The target is the FKBP-type PPIase domain of FK506-binding protein 4 from Cryptococcus neoformans: GKRLGMRYIGKLTNGKQFDANTSGKPFSFVLGKGEVIRGWDEGLAGMAVGGERRLTIPAALAYGNQKIPGIPKNSTLKFDVKLVSIN

The starting binder is a nanobody: EVQLVESGGGLVQPGGSLRLSCAASGFTISGRTMAWYRQAPGKGRELVAGILRNGSTDYADSVKGRFTISRDNAKNTLYLQMNSLRPEDTAVYYCAARRLPWSLAGPEASYWGQGTLVTVSS

Modelled complex:
Amino acid sequence: GKRLGMRYIGKLTNGKQFDANTSGKPFSFVLGKGEVIRGWDEGLAGMAVGGERRLTIPAALAYGNQKIPGIPKNSTLKFDVKLVSIN
Amino acid sequence: EVQLVESGGGLVQPGGSLRLSCAASGFTISGRTMAWYRQAPGKGRELVAGILRNGSTDYADSVKGRFTISRDNAKNTLYLQMNSLRPEDTAVYYCAARRLPWSLAGPEASYWGQGTLVTVSS
Repeated sequence: GKRLGMRYIGKLTNGKQFDANTSGKPFSFVLGKGEVIRGWDEGLAGMAVGGERRLTIPAALAYGNQKIPGIPKNSTLKFDVKLVSIN
Repeated sequence: EVQLVESGGGLVQPGGSLRLSCAASGFTISGRTMAWYRQAPGKGRELVAGILRNGSTDYADSVKGRFTISRDNAKNTLYLQMNSLRPEDTAVYYCAARRLPWSLAGPEASYWGQGTLVTVSS
């Protein structure tokens, strides 16, 4: 239920980057409320401010069989993430 | 209020062309991943073309070489140029904007227009 501020780089398994937030306003969302893919809700639990993680998120915890611009159906996603705030 | 309003649909013969427009208000399109989806009768909604925040484009295999997605940031408008149209391109075409780059799957992840009908028929 806490609001996290995140930096991230998101890539496909072939290394192709589909999005990032590495400067400017951090990405803000409420953890555990389904505002983001399930892989983030589950994979970011327990992080401390200043912490970094590398997440490999299977399609079932990401977009599944839905094609999103830049992300093929049934894609495994890789994220490097850094938690910059908890509010 | 965020709105996406599609126009340019209509009836066209096979081999013809149409240009769809999507006028956006309430946000600037340059800061978002934008897309065209389509839904044929009795089928699910499928991605046709997308343009990412960095300008990269992504096309369904069925439309590569025939359709071109573009945007005019000054007019805050997304376009889909559709050439060499085929009967299987018949569908309602929807403009979509991603609210977040990895938001939940489904309609809540994007803002959607009301759609514009394209019919490709002799």

The site is a hydrophobic pocket lined by target Y8, F27, V36, I37, W40, Y63 and F79, flanked by F18 to A20 and the loop from Q66 to I71. Initially, the binder's CDR3 loop enters the pocket while CDR1, CDR2 and the framework meet the flanks. Numbering is sequential along each chain, not by an antibody scheme. All structures and binding effects here are computed and await experimental confirmation.

## Design 1: A105T

Binder A105, in CDR3, grazes target Y63 and Q66. Would you keep A105T or drop it?

Result: Either way; predicted binding hardly shifts. Threonine rests against both and hydrogen-bonds to Q66, without evident benefit. Alanine stays.

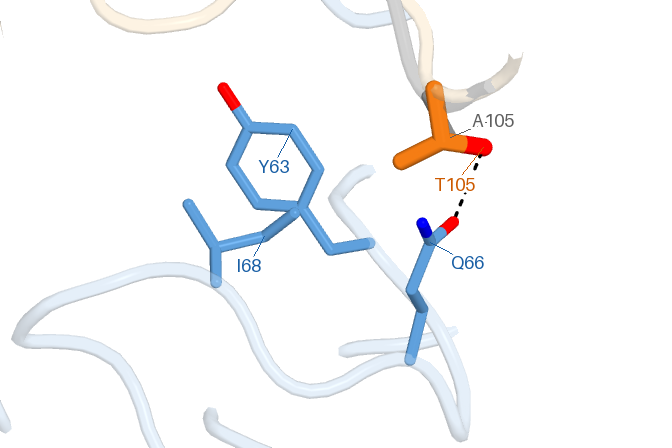
A105T beside target Y63, Q66 and I68, with the old side chain gray, the new orange and the target blue. The close-ups each come from a single predicted structure, whose polar contacts are dashed; the text follows the consensus of the predictions, so the two can differ.

## Design 2: G50D and R53N

In CDR2, G50 brushes target P69, while R53 salt-bridges target D19 and hydrogen-bonds to A20's backbone. Is G50D with R53N a gain or a loss?

Result: Seemingly a large loss in predicted binding. No reliable pose emerges. Burying a charge or losing the salt bridge could be responsible.

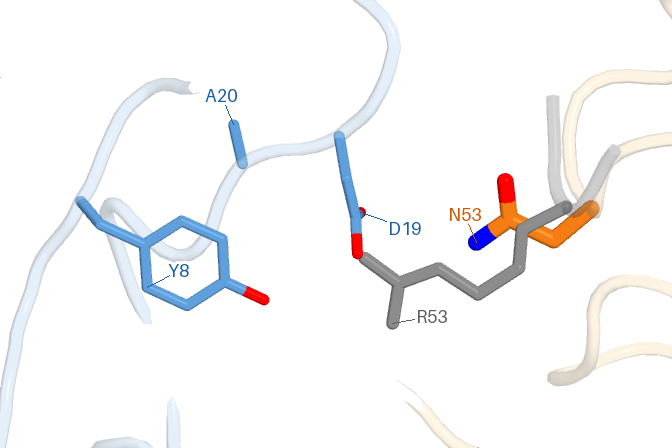
R53N laid onto the earlier pose, near target Y8, D19 and A20.

## Design 3: P101R and L104V

In CDR3, P101 lightly touches target Y8, D19 and Y63, and L104 leans on target V36. Is binding impaired by P101R with L104V?

Result: Yes, the prediction worsens. The binder's placement is uncertain, so contacts cannot explain why.

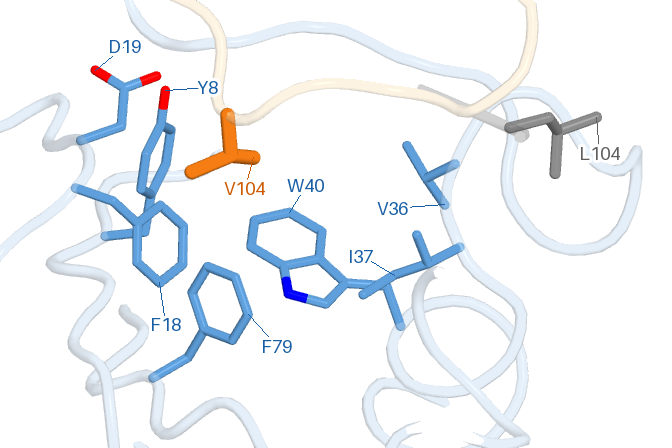
L104V laid onto the earlier pose, with target V36, I37 and W40.

## Design 4: W102L

Binder W102 fills the pocket against target Y8, V36, W40 and Y63, its backbone hydrogen-bonding to I37 and Y63. Would you keep W102L?

Result: Keep it; predicted binding improves, making this the best design so far. Leucine retains both bonds and meets target V36, W40 and F79, while binder R98 gains a hydrogen bond to target Y63. The smaller side chain probably fits more comfortably.

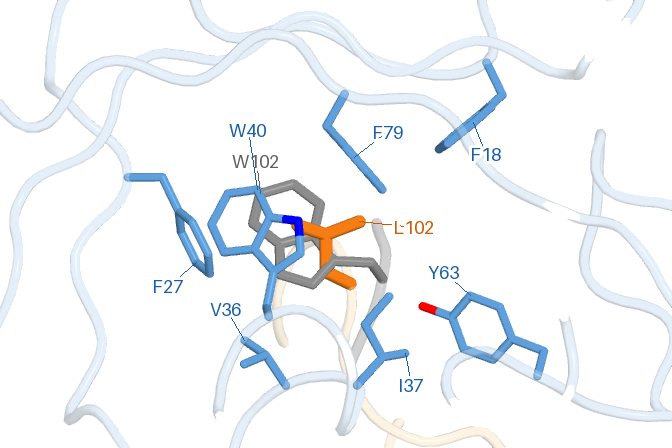
W102L among target V36, W40, Y63 and F79.

## Design 5: L100F

In CDR3, L100 lies against target F27. Is L100F a gain or a loss, in your view?

Result: Seemingly neither; the prediction is a wash. Phenylalanine meets the same F27, apparently adding little. Leucine stays.

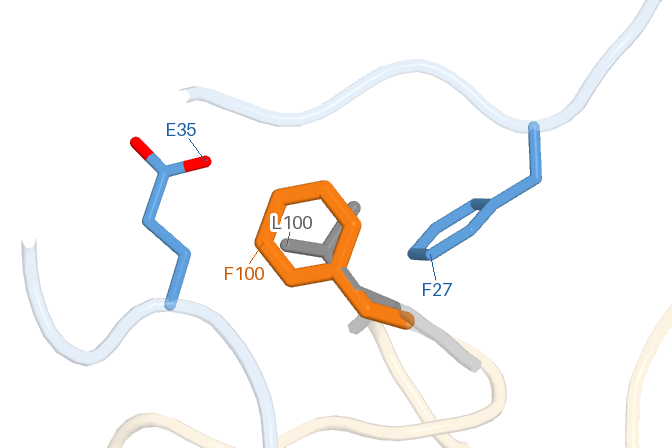
L100F near target F27 and E35.

## Design 6: G106N

G106, in CDR3, has no lasting target contact. Does G106N impair binding?

Result: Not at all; predicted binding is greatly enhanced, and N106 carries forward. Asparagine lies against target E35 and hydrogen-bonds to its backbone. CDR3 also resettles: P101 replaces L102 in the pocket, and L100 reaches target Y8 and F18. Framework Y37 gains a hydrogen bond to target K67's backbone. The new anchor may stabilize this whole arrangement.

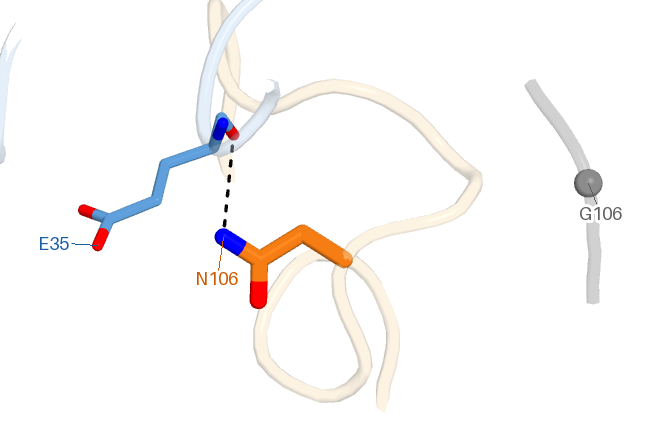
G106N beside target E35, with the old binder laid onto the new pose.

## Design 7: S103F

Binder S103 now touches target V36 and shares a backbone hydrogen bond with E35. Would you keep S103F or drop it?

Result: Drop it; predicted binding suffers badly. Phenylalanine enters the pocket, the pose shifts, and the bonds to target Y8 and K67's backbone disappear. The ring seems to compete with binder P101.

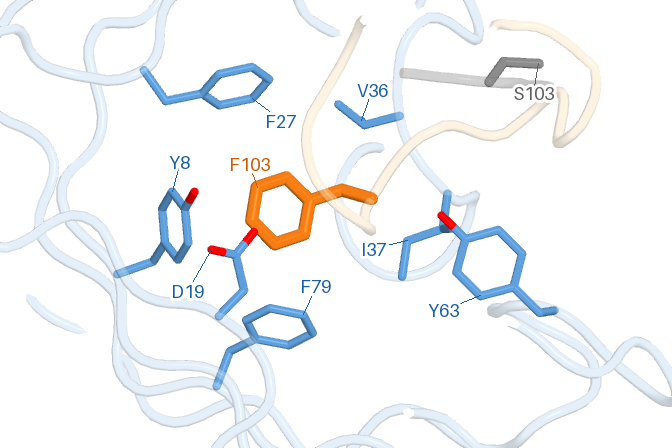
S103F among target Y8, F27 and F79, with the old binder laid onto the new pose.

## Design 8: P101L

Binder P101 nestles among target Y8, F27, I37, W40 and F79. Would you call P101L a gain or a loss?

Result: Seemingly a loss, as modelled. Leucine occupies the pocket, but binder L100 loses target Y8 and F18. Proline's rigidity may help position its neighbors.

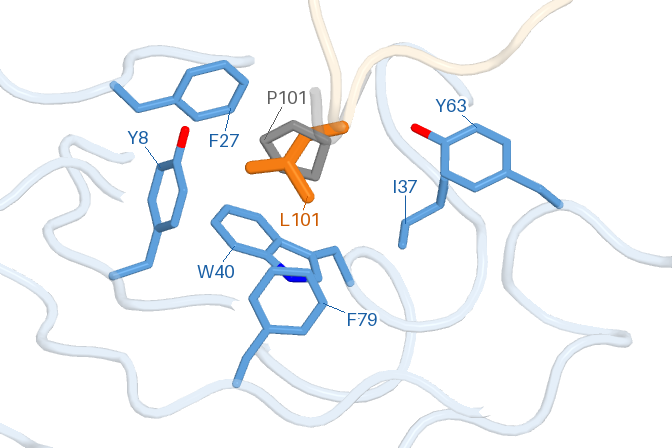
P101L among target Y8, F27, W40 and F79.

## Design 9: L52Y

In CDR2, L52 sits against target F18, P69 and G70. Is binding impaired by L52Y?

Result: Yes, severely, in the prediction. There is no dependable pose, though tyrosine may simply be too bulky here.

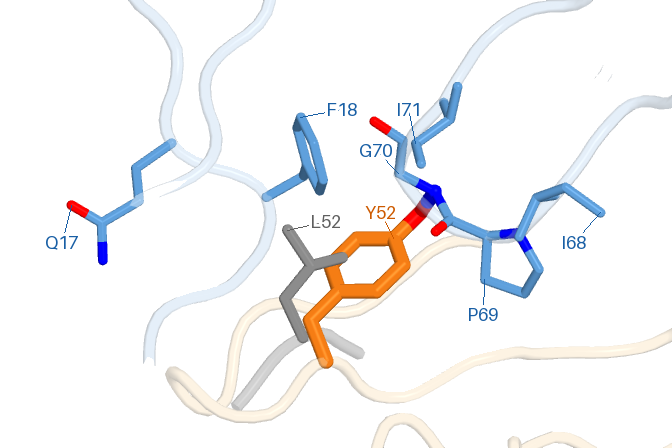
L52Y near target F18, P69 and G70.

## Design 10: R53H

Binder R53 still holds target D19 and A20's backbone. Would you keep R53H?

Result: Drop it; predicted binding suffers. Histidine touches target Q17 through A20 and makes new hydrogen bonds, but these apparently cannot replace the salt bridge.

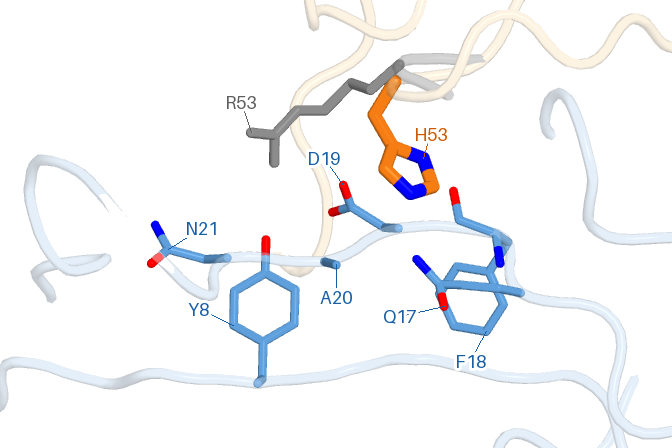
R53H beside target Q17, F18, D19 and A20.

## Design 11: L104I

Binder L104 now rests on target Y63, Q66 and I68. Is L104I a gain or a loss?

Result: Seemingly a heavy loss in predicted binding. Isoleucine moves to target V36 and I37, and binder N106 loses its bond to target E35. Branching nearer the backbone may suit this spot poorly.

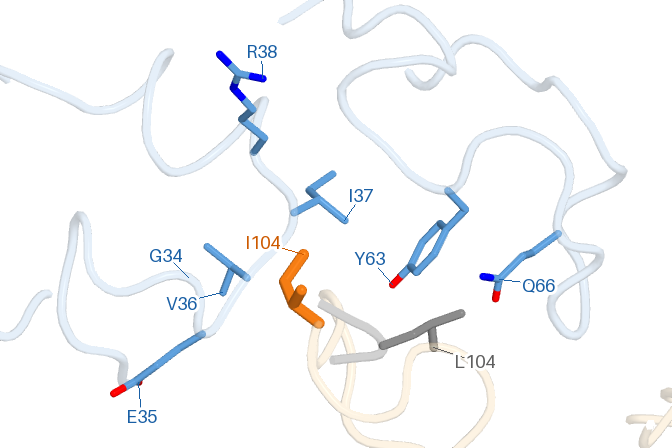
L104I with target V36, I37, Y63 and Q66.

## Design 12: N54D and L102I

N54, in CDR2, skims target Q17; binder L102 touches target F27 and hydrogen-bonds through its backbone to Y63. Does N54D with L102I impair binding?

Result: Yes, predicted binding falls sharply. The pose shifts, aspartate finds no stable partner, and isoleucine loses F27. Either mutation could be responsible.

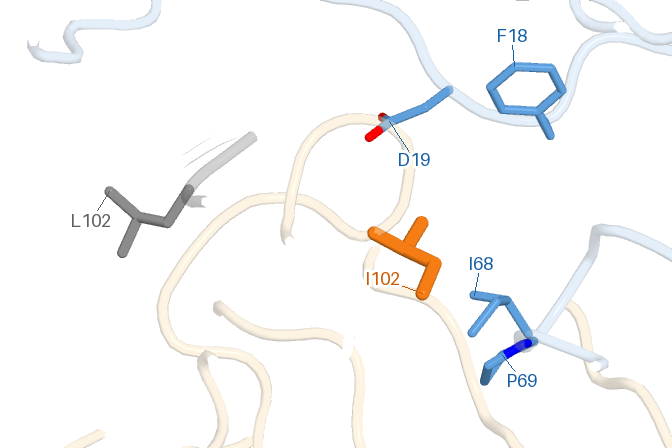
L102I with target F18, D19, I68 and P69, the old binder laid onto the new pose.

## Design 13: L100W

Binder L100 contacts target F18, Y63 and I68, its backbone bonding to Y8. Would you keep L100W or drop it?

Result: Drop it; predicted binding suffers greatly. Tryptophan lands on target F27 in a shifted pose, and binder P101 loses its bond to target I37. Phenylalanine is tolerated in the earlier arrangement, but this larger ring probably outgrows the present niche.

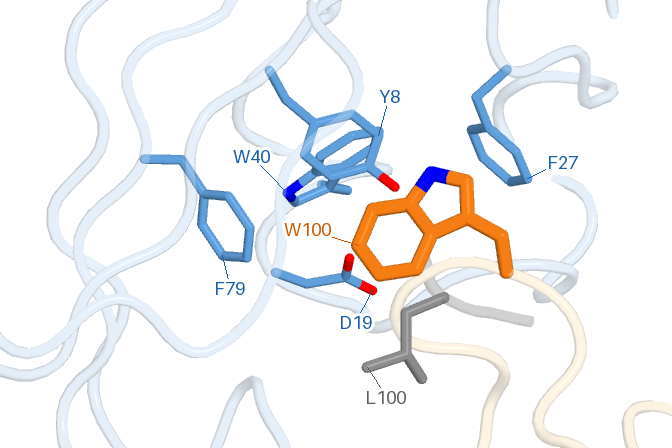
L100W near target Y8 and F27, with the old binder laid onto the new pose.

## Design 14: L102I and S103N

Binder L102 meets target F27 and Y63, while binder S103 meets target E35 and V36. Is L102I with S103N a gain or a loss?

Result: Seemingly a large loss, as computed. Those contacts all persist, so they do not explain it.

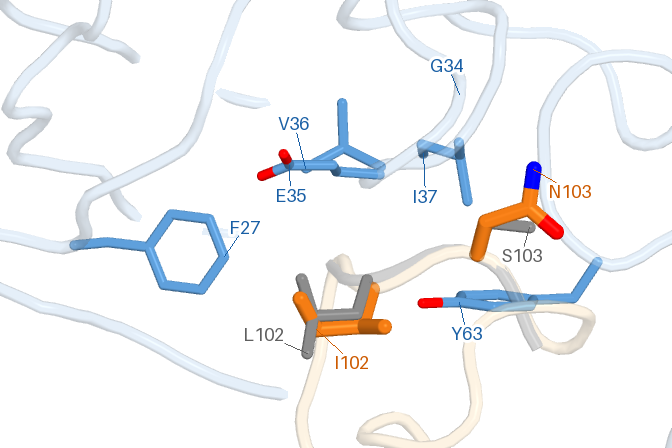
L102I and S103N beside target F27, E35, V36 and Y63.

## Design 15: L104G

Return to binder L104, against target Y63, Q66 and I68. Is binding impaired by L104G?

Result: Yes, it is predicted to be much weaker. Glycine only grazes Y63, and binder L100 loses target Y8 and F18. Leucine's side chain likely braces the loop.

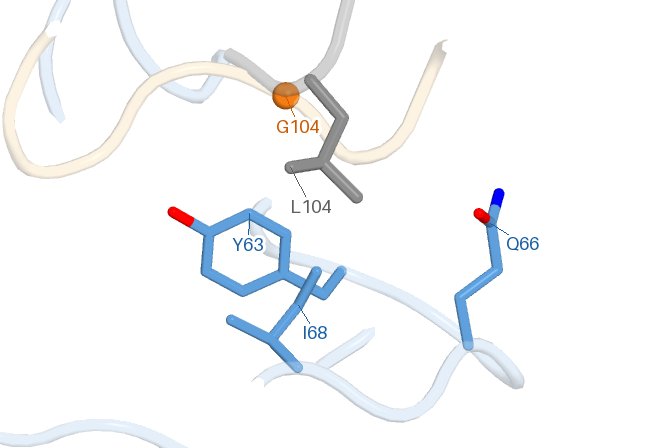
L104G near target Y63, Q66 and I68.

## Design 16: L104N

Asparagine offers a polar side chain of roughly leucine's size for that same patch. Would you keep L104N?

Result: Drop it; predicted binding suffers severely. Asparagine merely brushes target G34, E35 and Y63. Taken together, the variants suggest that both leucine's shape and its hydrophobicity matter.

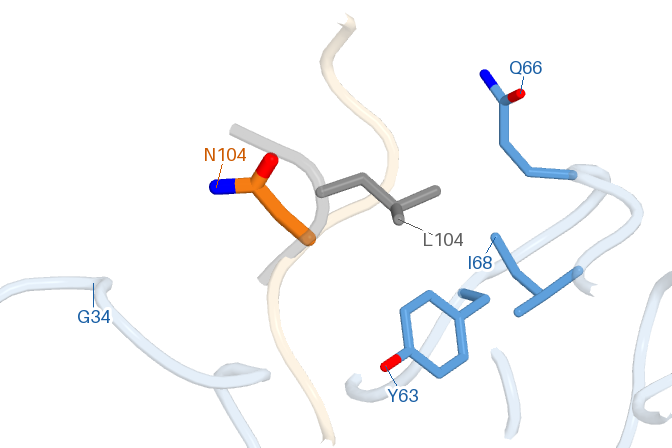
L104N near target G34, Y63, Q66 and I68.

## Design 17: T33F and R98F

T33, in CDR1, touches target P69; R98, in CDR3, now has no steady target partner. Is T33F with R98F a gain or a loss?

Result: Seemingly a gain in predicted binding, and both join the best design so far. F33 spans target F18, D19 and P69, while F98 covers target I68 and P69. The rings plausibly bury more hydrophobic surface, though their separate contributions are unknown.

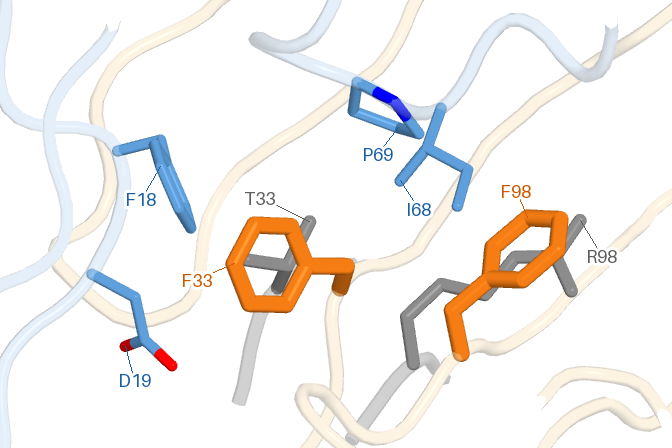
T33F and R98F beside target F18, D19, I68 and P69.

## Design 18: P101L and S110G

Binder P101 contacts target Y8, F27 and W40; S110, late in CDR3, makes no lasting contact. Does P101L with S110G impair binding?

Result: Yes, greatly, by prediction. Leucine adds target F79, but neighboring binder residues lose packing against target I68, F27 and E35. Both mutations may loosen the loop.

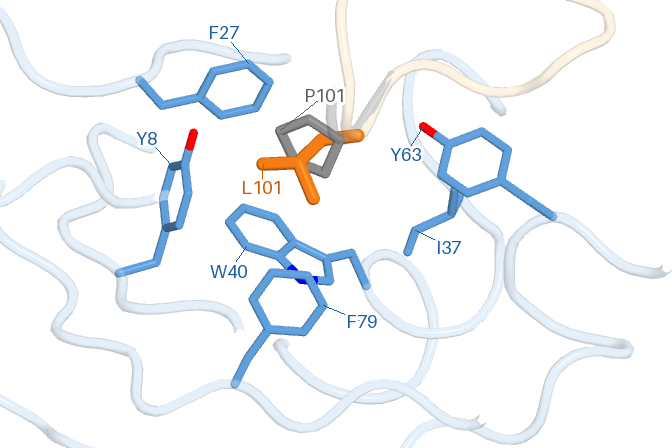
P101L among target Y8, F27, W40 and F79.

## Design 19: F33W

Binder F33 lies across target F18, D19 and P69. Would you keep F33W or drop it?

Result: Drop it; predicted binding suffers. Tryptophan adds a hydrogen bond to P69's backbone, but binder L52 loses target F18 and binder F98 loses target I68. The larger ring probably crowds its neighbors.

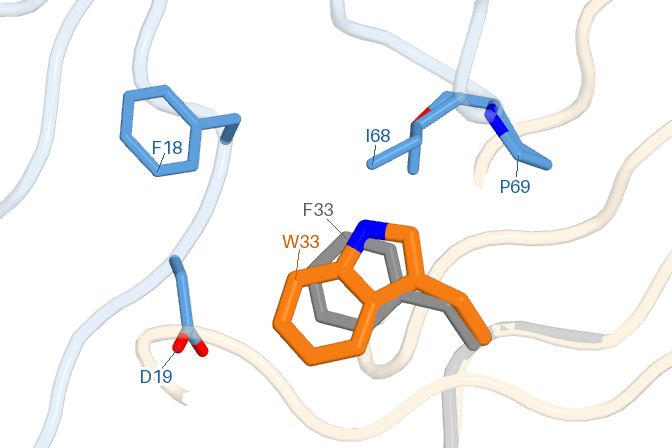
F33W beside target F18, D19, I68 and P69.

## What the target wants

The best design overall is design 17, carrying T33F, R98F, W102L and G106N and predicted to bind far better than the start: EVQLVESGGGLVQPGGSLRLSCAASGFTISGRFMAWYRQAPGKGRELVAGILRNGSTDYADSVKGRFTISRDNAKNTLYLQMNSLRPEDTAVYYCAAFRLPLSLANPEASYWGQGTLVTVSS

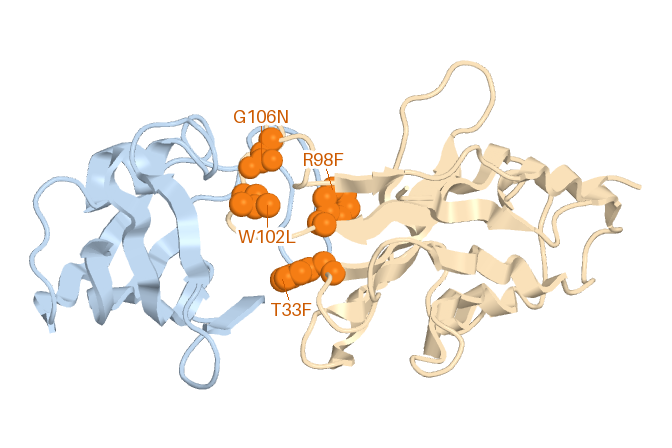
The final complex, with the target pale blue, the binder pale orange and the changed side chains as orange spheres.

The predictions favor a CDR3 that seats compact P101 in the aromatic pocket and makes backbone hydrogen bonds to target E35, I37 and Y63. Around it, they favor leucines at binder positions 100, 102 and 104, a small serine at 103, and asparagine at 106 to reach target E35's backbone.

On the flanks, they favor the binder pair F33 and F98, along with L52, over target F18, I68 and P69. Binder R53 and D58 supply salt bridges to target D19 and K67, respectively, while framework Y37 and L47 support the target's K67 loop.

They disfavor tryptophan at binder positions 33 and 100, aromatic rings at 52 and 103, loss of the charge at 53, and the tested replacements for P101 and L104. Extra contacts at one residue tend not to help predicted binding when they cost its neighbors theirs.